# Tuning a nanobody against TnpV

The target was the TnpV protein from Actinomycetes, possibly just one domain of it. The nanobody's modelled site lay mostly on helices, which offered both charged and nonpolar side chains.

Target sequence: MEGMTMNQFGADAEKHWKGIRAEEYALIEDPTRYFTELGERIAAEIERRTNEQERQQKAGQSEDFMANLAGLNNVAMTVRDDVMREMAFTEPGTTM

Starting nanobody: QVQLVETGGGLVQPGGSLRLSCTASGFNSVILRQHWVRQAPGKGLEWLSSIRLREDDESYADSVKGRFTISRDNAKNTLYLQMNSLQPDDTAVYFCARMDLSYPGKPQLYWGQGTQVTVSS

In silico complex, binder last:
């Protein structure tokens, strides 16, 4: 029955809403489900954008995974920050 | 407490097969990519294969293409490596690794403790 656990992105978004979007938060019938699902949507978008940027880099690329770890960290971190700003840390009235 | 545990290693004859498993527990973070890496005695780490969580996009090192297959079971939070046509050169400790993306920290590469694979007559 319980198949899904709220990920860190959902937890952070919920914390934000409790503080910044408190009136809207209070209207949510099942906050745990809402932020569990939002957290999964955020994770999926981060993966999608990261994969797209990696595909754009693959032409002509020679890979030593261990040598490229810093680049992988930078791409993932940038995408995560953008997606969290767009989907989690939203202002009151945002319908996203 | 993130934990990765590899299983399925052992002793096998040349030409044989093994299936390695890597089960994750204690995670409440986003996993971006998962990997298999090995370390032969006295050598450095060798990347073998990677797979993404939500897309079927696998990649392989030339040394294992056609013989090794990476796969995952997201419901069981488990990563697999099917190894066929094993040869003595494949003798190594095999590690799984995950790139986890937790806000607000830097993405981190977590490692298991490894499982020994020995290919010997």
């Amino acid at each position: 029955m319980e198949g899904m656990t709220m990920n860190q992105f959902g937890a952070d978004a919920e914390k934000h809403w409790k503080g910044i979007r408190a009136e809207e938060y209070a209207l949510i019938e099942d906050p745990t489900r809402y932020f569990t699902e939002l957290g999964e949507r955020i994770a999926a978008e981060i993966e999608r954008r990261t994969n797209e940027q990696e595909r754009q880099q693959k032409a002509g690329q020679s890979e030593d995974f261990m040598a490229n770890l810093a680049g992988l960290n930078n791409v993932a971190m940038t995408v995560r920050d953008d997606v969290m700003r767009e989907m989690a840390f939203t202002e009151p009235g945002t319908t996203m | 407490q993130v934990q990765l545990v590899e299983t399925g290693g052992g002793l096998v004859q040349p030409g044989g097969s093994l299936r390695l498993s890597c089960t994750a527990s204690g995670f409440n973070s986003v996993i971006l990519r998962q990997h298999w890496v090995r370390q032969a005695p006295g050598k450095g780490l060798e990347w073998l294969s990677s797979i993404r969580l939500r897309e079927d996009d696998e990649s392989y090192a030339d040394s294992v293409k056609g013989r090794f297959t990476i796969s995952r079971d997201n419901a069981k939070n488990t990563l697999y490596l099917q190894m066929n046509s094993l040869q003595p050169d494949d003798t190594a400790v095999y590690f799984c690794a995950r790139m986890d993306l937790s806000y607000p920290g830097k993405p981190q590469l977590y490692w298991g403790q490894g499982t020994q694979v020995t290919v010997s007559s």

All structures and outcomes were predicted computationally, not measured by experiment. Residues are numbered sequentially along each chain, without an antibody scheme. Every edited residue belonged to the binder, and edits were carried forward only where stated.

## 1. Positions 101, 102 and 107

The first step put glutamate in place of both Leu101 and Ser102, and glutamine in place of Pro107, all in CDR3. Leu101 had rested against target Phe9, Ile46 and Arg80, Ser102 had a backbone hydrogen bond with Arg80, and Pro107 had touched Asn73 and Met77.

The variant ranked far lower than the start and could not be placed reliably. Burying charge beside nonpolar residues may have been costly.

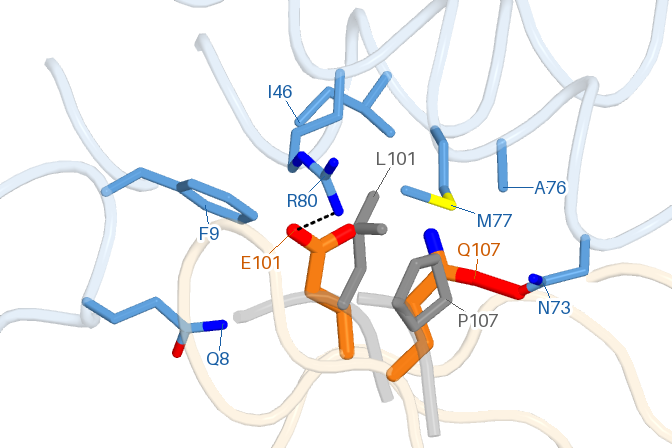
Glutamate 101 and glutamine 107 near target Phe9, Ile46 and Met77, with old side chains gray, new ones orange and target residues blue. Throughout, dashed lines are the polar contacts of just the one model drawn; a bond that most other predictions lack is treated as absent in the text.

## 2. Positions 33 and 101

Histidine went in place of Arg33 in CDR1, and glutamine in place of Leu101. The arginine had formed a salt bridge with target Glu54 and touched Leu72, while the leucine had covered Phe9 and Ile46.

Predicted binding was reduced. No dependable pose emerged, so the loss of either interaction was only a possible cause.

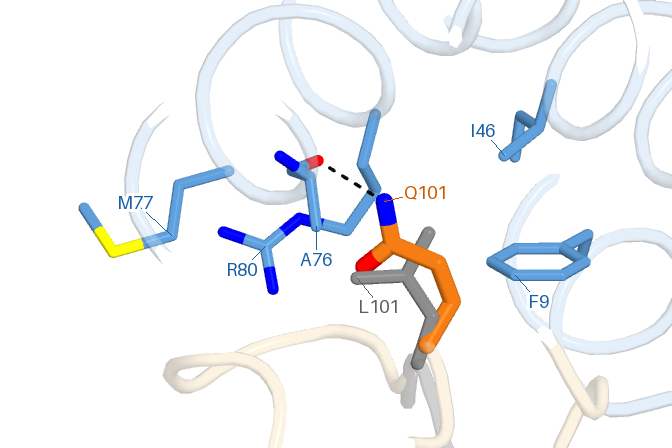
Glutamine in place of Leu101, beside target Phe9 and Ile46.

## 3. Positions 33, 55 and 101

This step put serine in place of both Arg33 and Glu55, and phenylalanine in place of Leu101. Arg33 had paired with target Glu54 and Leu101 had met Phe9, whereas Glu55, in CDR2, had only grazed Glu47 and Asn51.

The ranking hardly moved. Phe101 contacted target Phe9, Ile46 and Ala76, and Ser55 hydrogen-bonded to Glu47, perhaps offsetting the salt bridges lost from binder positions 33 and 54.

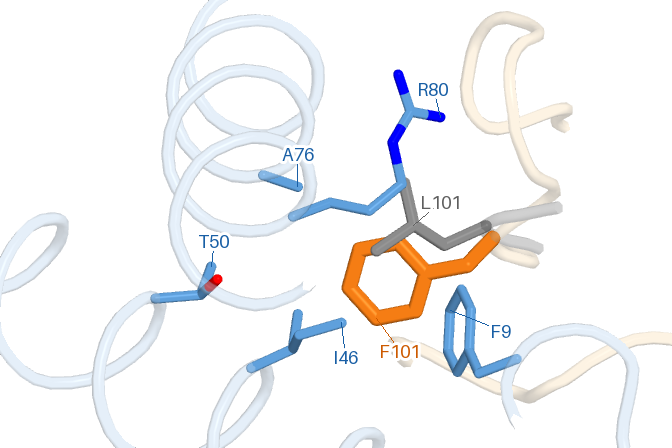
Phenylalanine in place of Leu101, among target Phe9, Ile46 and Ala76.

## 4. Positions 28, 30 and 33

CDR1 received valine in place of Asn28, glutamine in place of Val30 and glycine in place of Arg33. Asn28 had bonded backbone to backbone with target Gln8, Val30 had touched Phe9 and Ala43, and Arg33 had bridged to Glu54.

The design scored below the running best. Gln30 reached target Asn7 and Phe9, but Val28 and Gly33 held no lasting contact, which probably loosened the loop's grip.

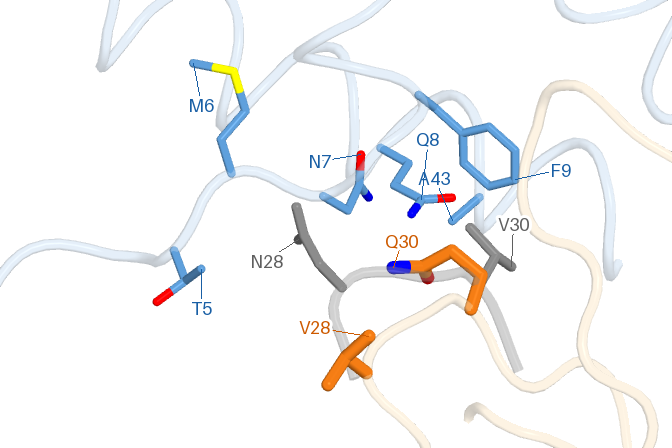
Glutamine 30 and valine 28 near target Asn7, Gln8 and Phe9.

## 5. Positions 101 and 106

Glutamine in place of Leu101 was paired with tyrosine in place of Lys106. The leucine had lain on target Phe9, Ile46 and Arg80, the lysine on Met77.

The calculation disfavored the pair and left the pose uncertain. A polar residue at 101 was again a suspect, though never tested alone.

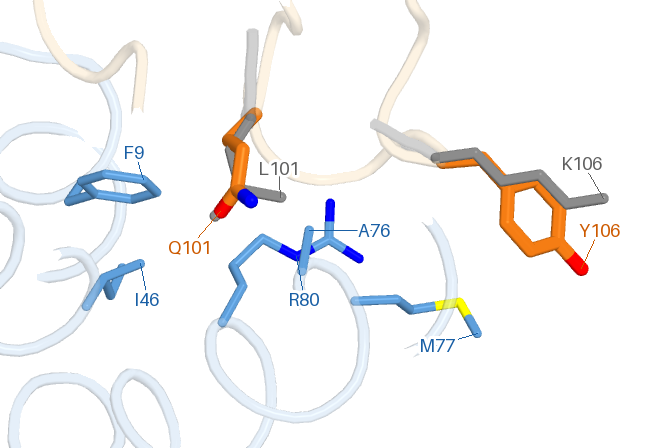
Glutamine 101 and tyrosine 106 with target Phe9, Ile46 and Met77.

## 6. Positions 102 and 107

Next came tryptophan in place of Ser102, which had bonded to target Arg80, and histidine in place of Pro107, a neighbor of target Asn73 and Met77.

This variant ranked lower. Its placement was unreliable, leaving crowding by the larger rings as no more than a guess.

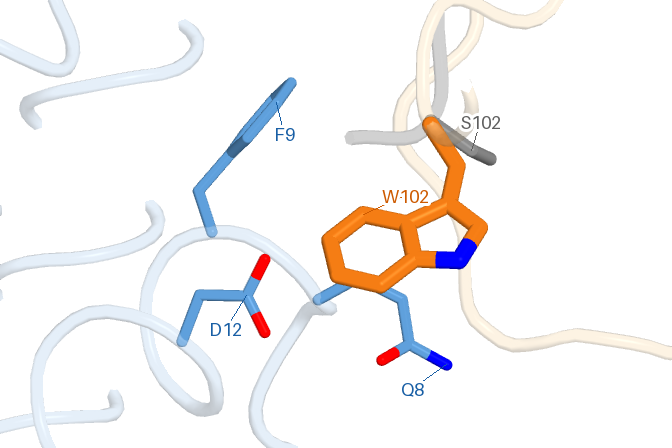
Tryptophan in place of Ser102, near target Gln8, Phe9 and Asp12.

## 7. Positions 33 and 101

Lysine went in place of Arg33, the partner of target Glu54, and valine in place of Leu101, which had sat on target Phe9 and Ile46.

Predicted binding was essentially unchanged. Lys33 kept the salt bridge, and Val101 made a backbone hydrogen bond with target Arg80. Binder Leu32 reached target Ile46, possibly compensating for the shorter valine.

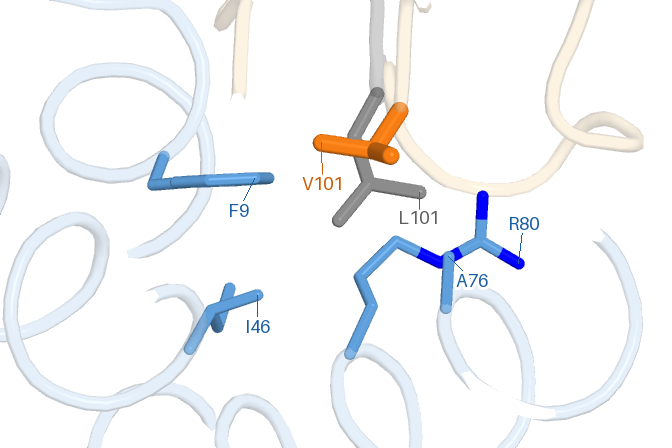
Valine in place of Leu101, with target Phe9, Ile46 and Arg80.

## 8. Positions 32 and 52

The edits were tryptophan in place of Leu32 and glycine in place of Arg52. Leu32, in CDR1, had touched target Glu47 and Thr50, while Arg52, in CDR2, had bonded to Asn51 and Glu54.

The result scored about level with the running best. Trp32 lay against target Thr50 and Ala76, and binder Arg33 took up a hydrogen bond to target Asn51, perhaps covering for the missing arginine.

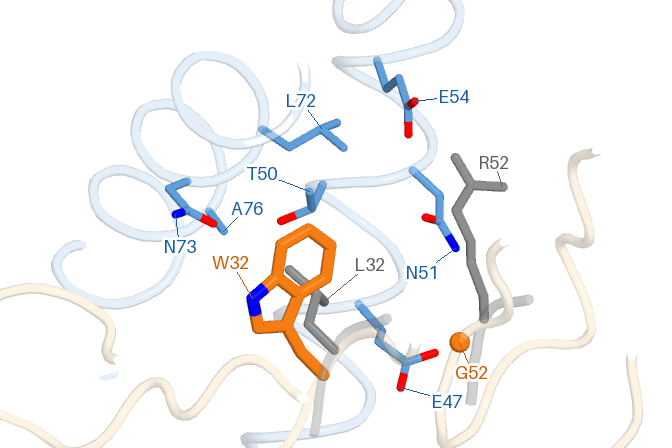
Tryptophan 32 and glycine 52 with target Thr50, Asn51 and Ala76.

## 9. Positions 52 and 53

CDR2 received lysine in place of Arg52 and valine in place of Leu53. The arginine had engaged target Asn51 and Glu54, and the leucine had merely brushed Glu47.

The design ranked higher and became the running best. Val53 gained a backbone hydrogen bond with target Glu47, and binder Arg33 bonded to target Asn51. These gains may have outweighed Lys52's lack of a salt bridge and its closeness to the target's positive Arg55.

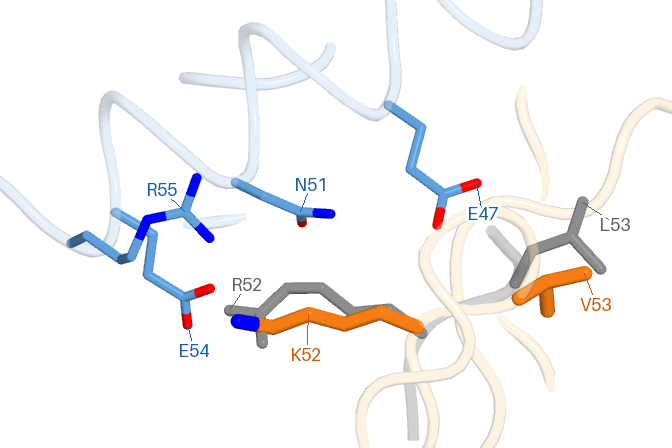
Lysine 52 and valine 53 beside target Glu47, Asn51 and Arg55.

## 10. Positions 54 and 103

This step put tyrosine in place of Arg54 and serine in place of Tyr103. The arginine had lain along target Ala43 and Ala44 and paired with Glu47. Tyr103 had spread over target Phe9, Arg80, Asp81, Met84 and Phe89.

Predicted binding improved, and both edits were kept. Tyr54 retained the helix packing and hydrogen-bonded to target Glu40, while Ser103 made a backbone bond with Arg80. A flat ring plausibly suited the small alanines, although the edits' contributions could not be separated.

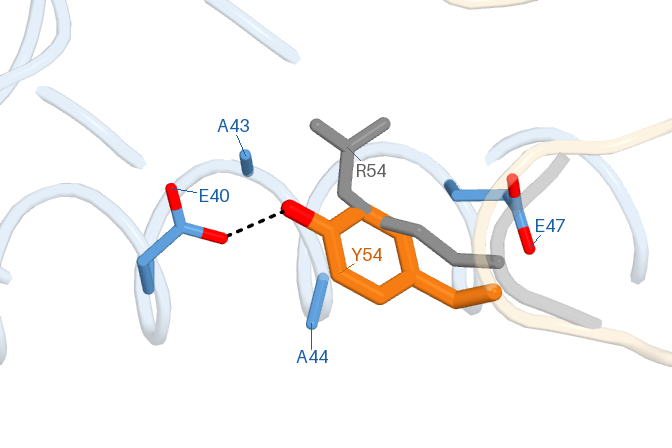
Tyrosine in place of Arg54, with target Glu40, Ala43, Ala44 and Glu47.

## 11. Positions 52 and 55

Alanine went in place of Lys52 and serine in place of Glu55. Both old residues had touched target Asn51, the glutamate with a hydrogen bond.

The variant was predicted to bind worse. Both small residues contacted only target Glu47, and binder Arg33 lost its salt bridge, suggesting a thinned polar network.

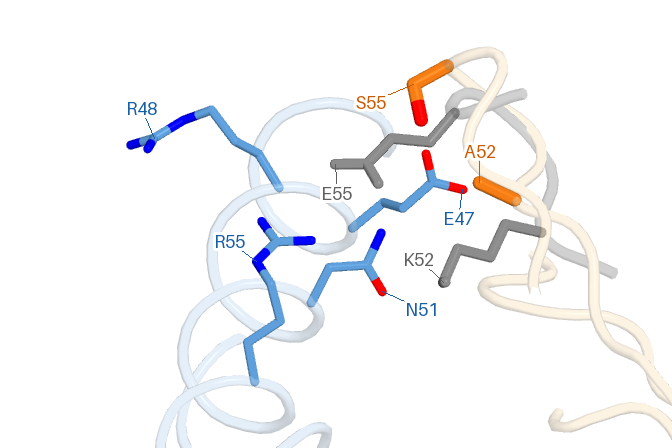
Serine 55 and alanine 52 near target Glu47 and Asn51.

## 12. Positions 30 and 55

Tyrosine was tried in place of both Val30, which had touched target Asn7 and Phe9, and Glu55, which had bonded to target Glu47 and Asn51.

The pair scored below the running best. Tyr30 added hydrogen bonds to target Ala43 and Glu47, but Tyr55 merely leaned on Glu47 and Arg48. Losing the glutamate's bonds and some packing by binder Leu32 may have cost more.

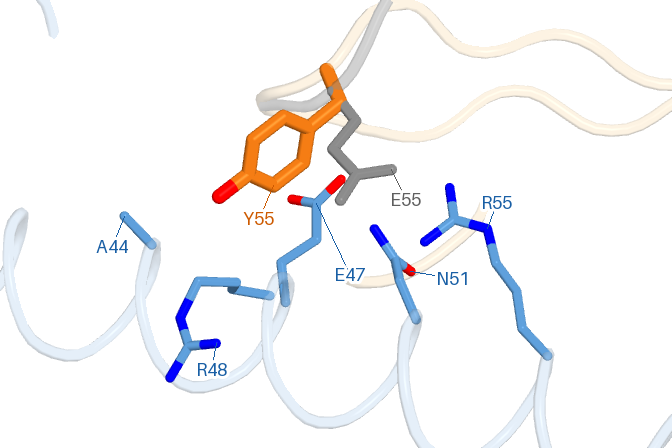
Tyrosine in place of Glu55, near target Glu47, Arg48 and Asn51.

## 13. Positions 102 and 107

Aspartate went in place of Ser102, by then against target Gln8, and leucine in place of Pro107, still on target Asn73 and Met77.

Predicted binding fell sharply. Asp102 made a backbone bond with target Gln8, and Leu107 touched Leu72, Asn73 and Ala76. Binder Leu32 lost packing, but the contacts did not readily explain so large a drop.

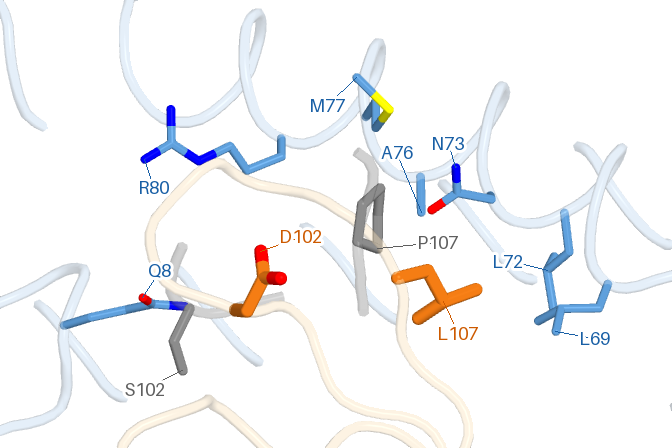
Leucine 107 and aspartate 102 with target Gln8, Leu72 and Asn73.

## 14. Positions 101 and 105

CDR3 received phenylalanine in place of Leu101 and tryptophan in place of Gly105. Each old residue had a backbone hydrogen bond with target Arg80.

The calculation showed no clear preference. Phe101 met target Phe9, Ile46, Ala76 and Arg80, and Trp105 bonded to Asp12. Binder Leu32 left target Glu47 and Thr50, possibly cancelling the gains.

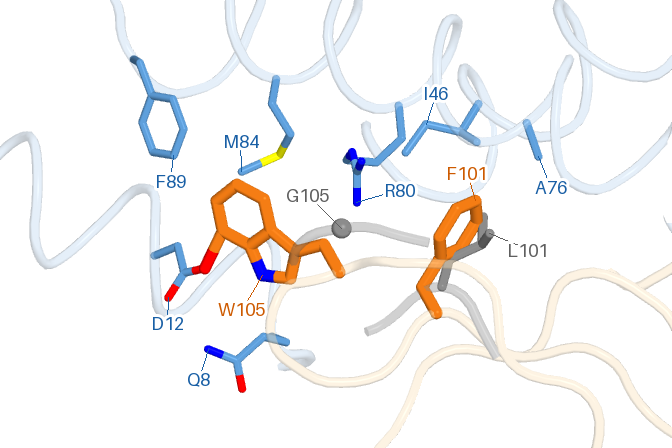
Phenylalanine 101 and tryptophan 105 among target Asp12, Ile46 and Arg80.

## 15. Positions 99, 101 and 107

This step put glutamine in place of Met99, phenylalanine in place of Leu101 and methionine in place of Pro107. On the target, Met99 had touched Leu72 and Asn73, Leu101 had bonded to Arg80, and Pro107 had met Asn73 and Met77.

The calculation favored the trio, making it the running best. Gln99 hydrogen-bonded to target Asn73 and the Leu69 backbone, Phe101 settled among Phe9, Ile46, Ala76 and Arg80, and Met107 preserved the proline's packing. Since Phe101 had brought no net gain in other combinations, its partners probably mattered.

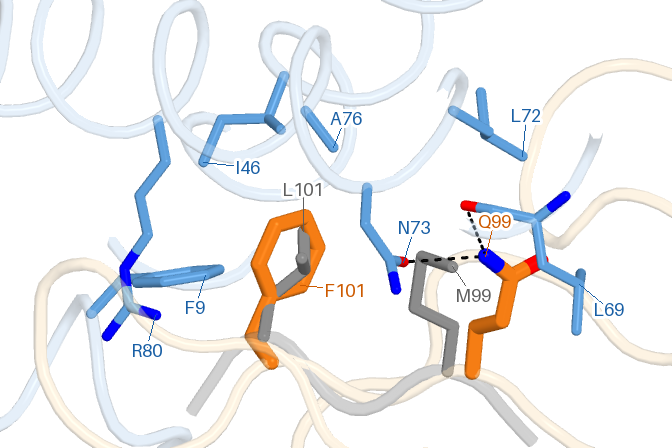
Phenylalanine 101 and glutamine 99 with target Phe9, Ile46, Leu69 and Asn73.

## 16. Positions 29 and 35

CDR1 received asparagine in place of Ser29, which had scarcely reached target Gln8, and leucine in place of His35, which had rested on target Phe65 and Leu69.

The design ranked far lower. Asn29 found no stable partner, and Leu35 kept only target Phe65. Binder Leu32 and Arg33 also lost contacts, suggesting a disturbance along the loop.

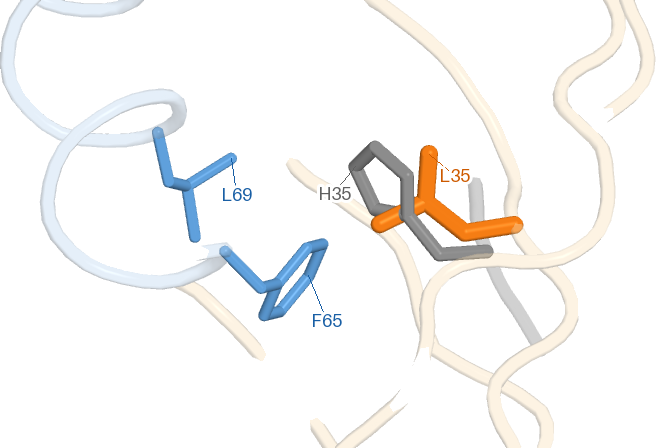
Leucine in place of His35, beside target Phe65 and Leu69.

## 17. Positions 54 and 105

Aspartate went in place of Tyr54 and asparagine in place of Gly105. The tyrosine had spanned the target helix from Glu40 to Glu47, while the glycine had skimmed Met77 and Arg80.

The variant was strongly disfavored by the calculation and had no trustworthy pose. Repulsion between Asp54 and the target's glutamates was a plausible cause.

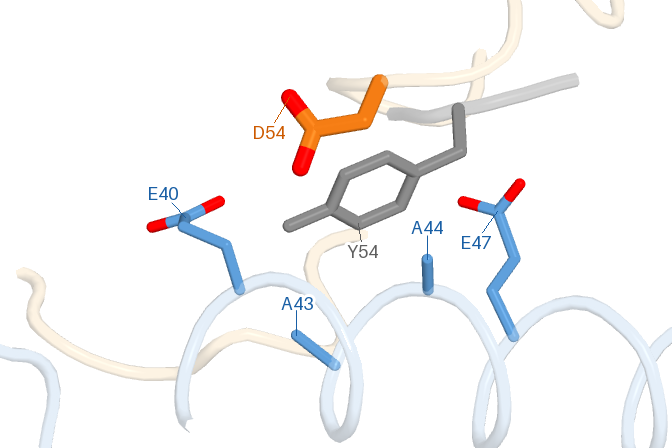
Aspartate in place of Tyr54, laid onto the earlier design's pose near target Glu40 and Glu47.

## 18. Positions 55 and 104

Lysine went in place of Glu55 and tryptophan in place of Pro104. The glutamate had bonded to target Asn51 and formed a salt bridge with Arg55, and the proline had hardly met Arg80.

The pair scored far below the running best. Lys55 kept only a backbone bond with target Glu47, and Trp104 made one with Arg80. Charge reversal near target Arg55 probably hurt, as may the loss of backbone bonds from binder Phe101 and Ser103.

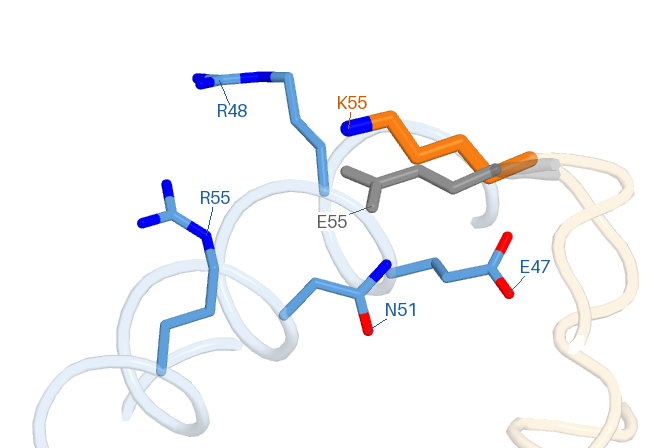
Lysine in place of Glu55, near target Glu47, Asn51 and Arg55.

## What the target wants from a binder

The best design came from step 15 and ranked far higher than the start. It carried Lys52, Val53, Tyr54, Gln99, Phe101, Ser103 and Met107.

Final nanobody: QVQLVETGGGLVQPGGSLRLSCTASGFNSVILRQHWVRQAPGKGLEWLSSIKVYEDDESYADSVKGRFTISRDNAKNTLYLQMNSLQPDDTAVYFCARQDFSSPGKMQLYWGQGTQVTVSS

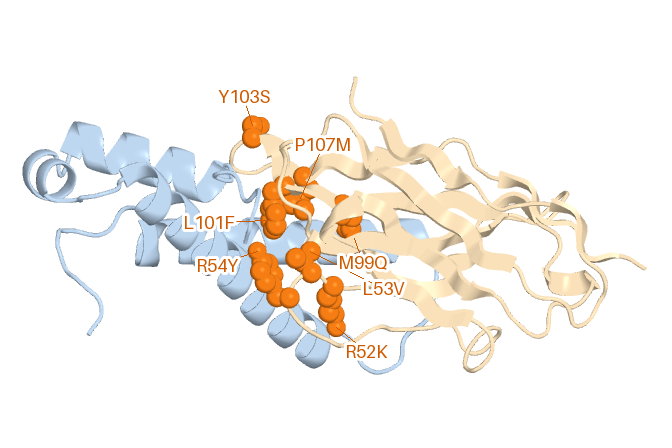
The final complex, with the target pale blue, the binder pale orange and side chains that differ from the start as orange spheres.

In CDR3, the predictions favored a nonpolar residue at 101 facing target Phe9 and Ile46, best seen as phenylalanine alongside a hydrogen-bonding Gln99 and a flexible Met107. In CDR2, they favored Lys52 with Val53, a tyrosine ring at 54 along the acidic helix, and glutamate at 55 facing target Asn51 and Arg55. Binder Arg33 supplied a salt bridge to target Glu54, though one combination tolerated its loss. Binder His35 and the framework's Val37, Trp47 and Trp111 covered target Phe65.

The predictions disfavored combinations with a polar residue at binder position 101, an acid at 54, lysine or tyrosine at 55, leucine at 35, or joint changes at 102 and 107. Because every step combined edits, these preferences are firmer for the combinations than for any single residue.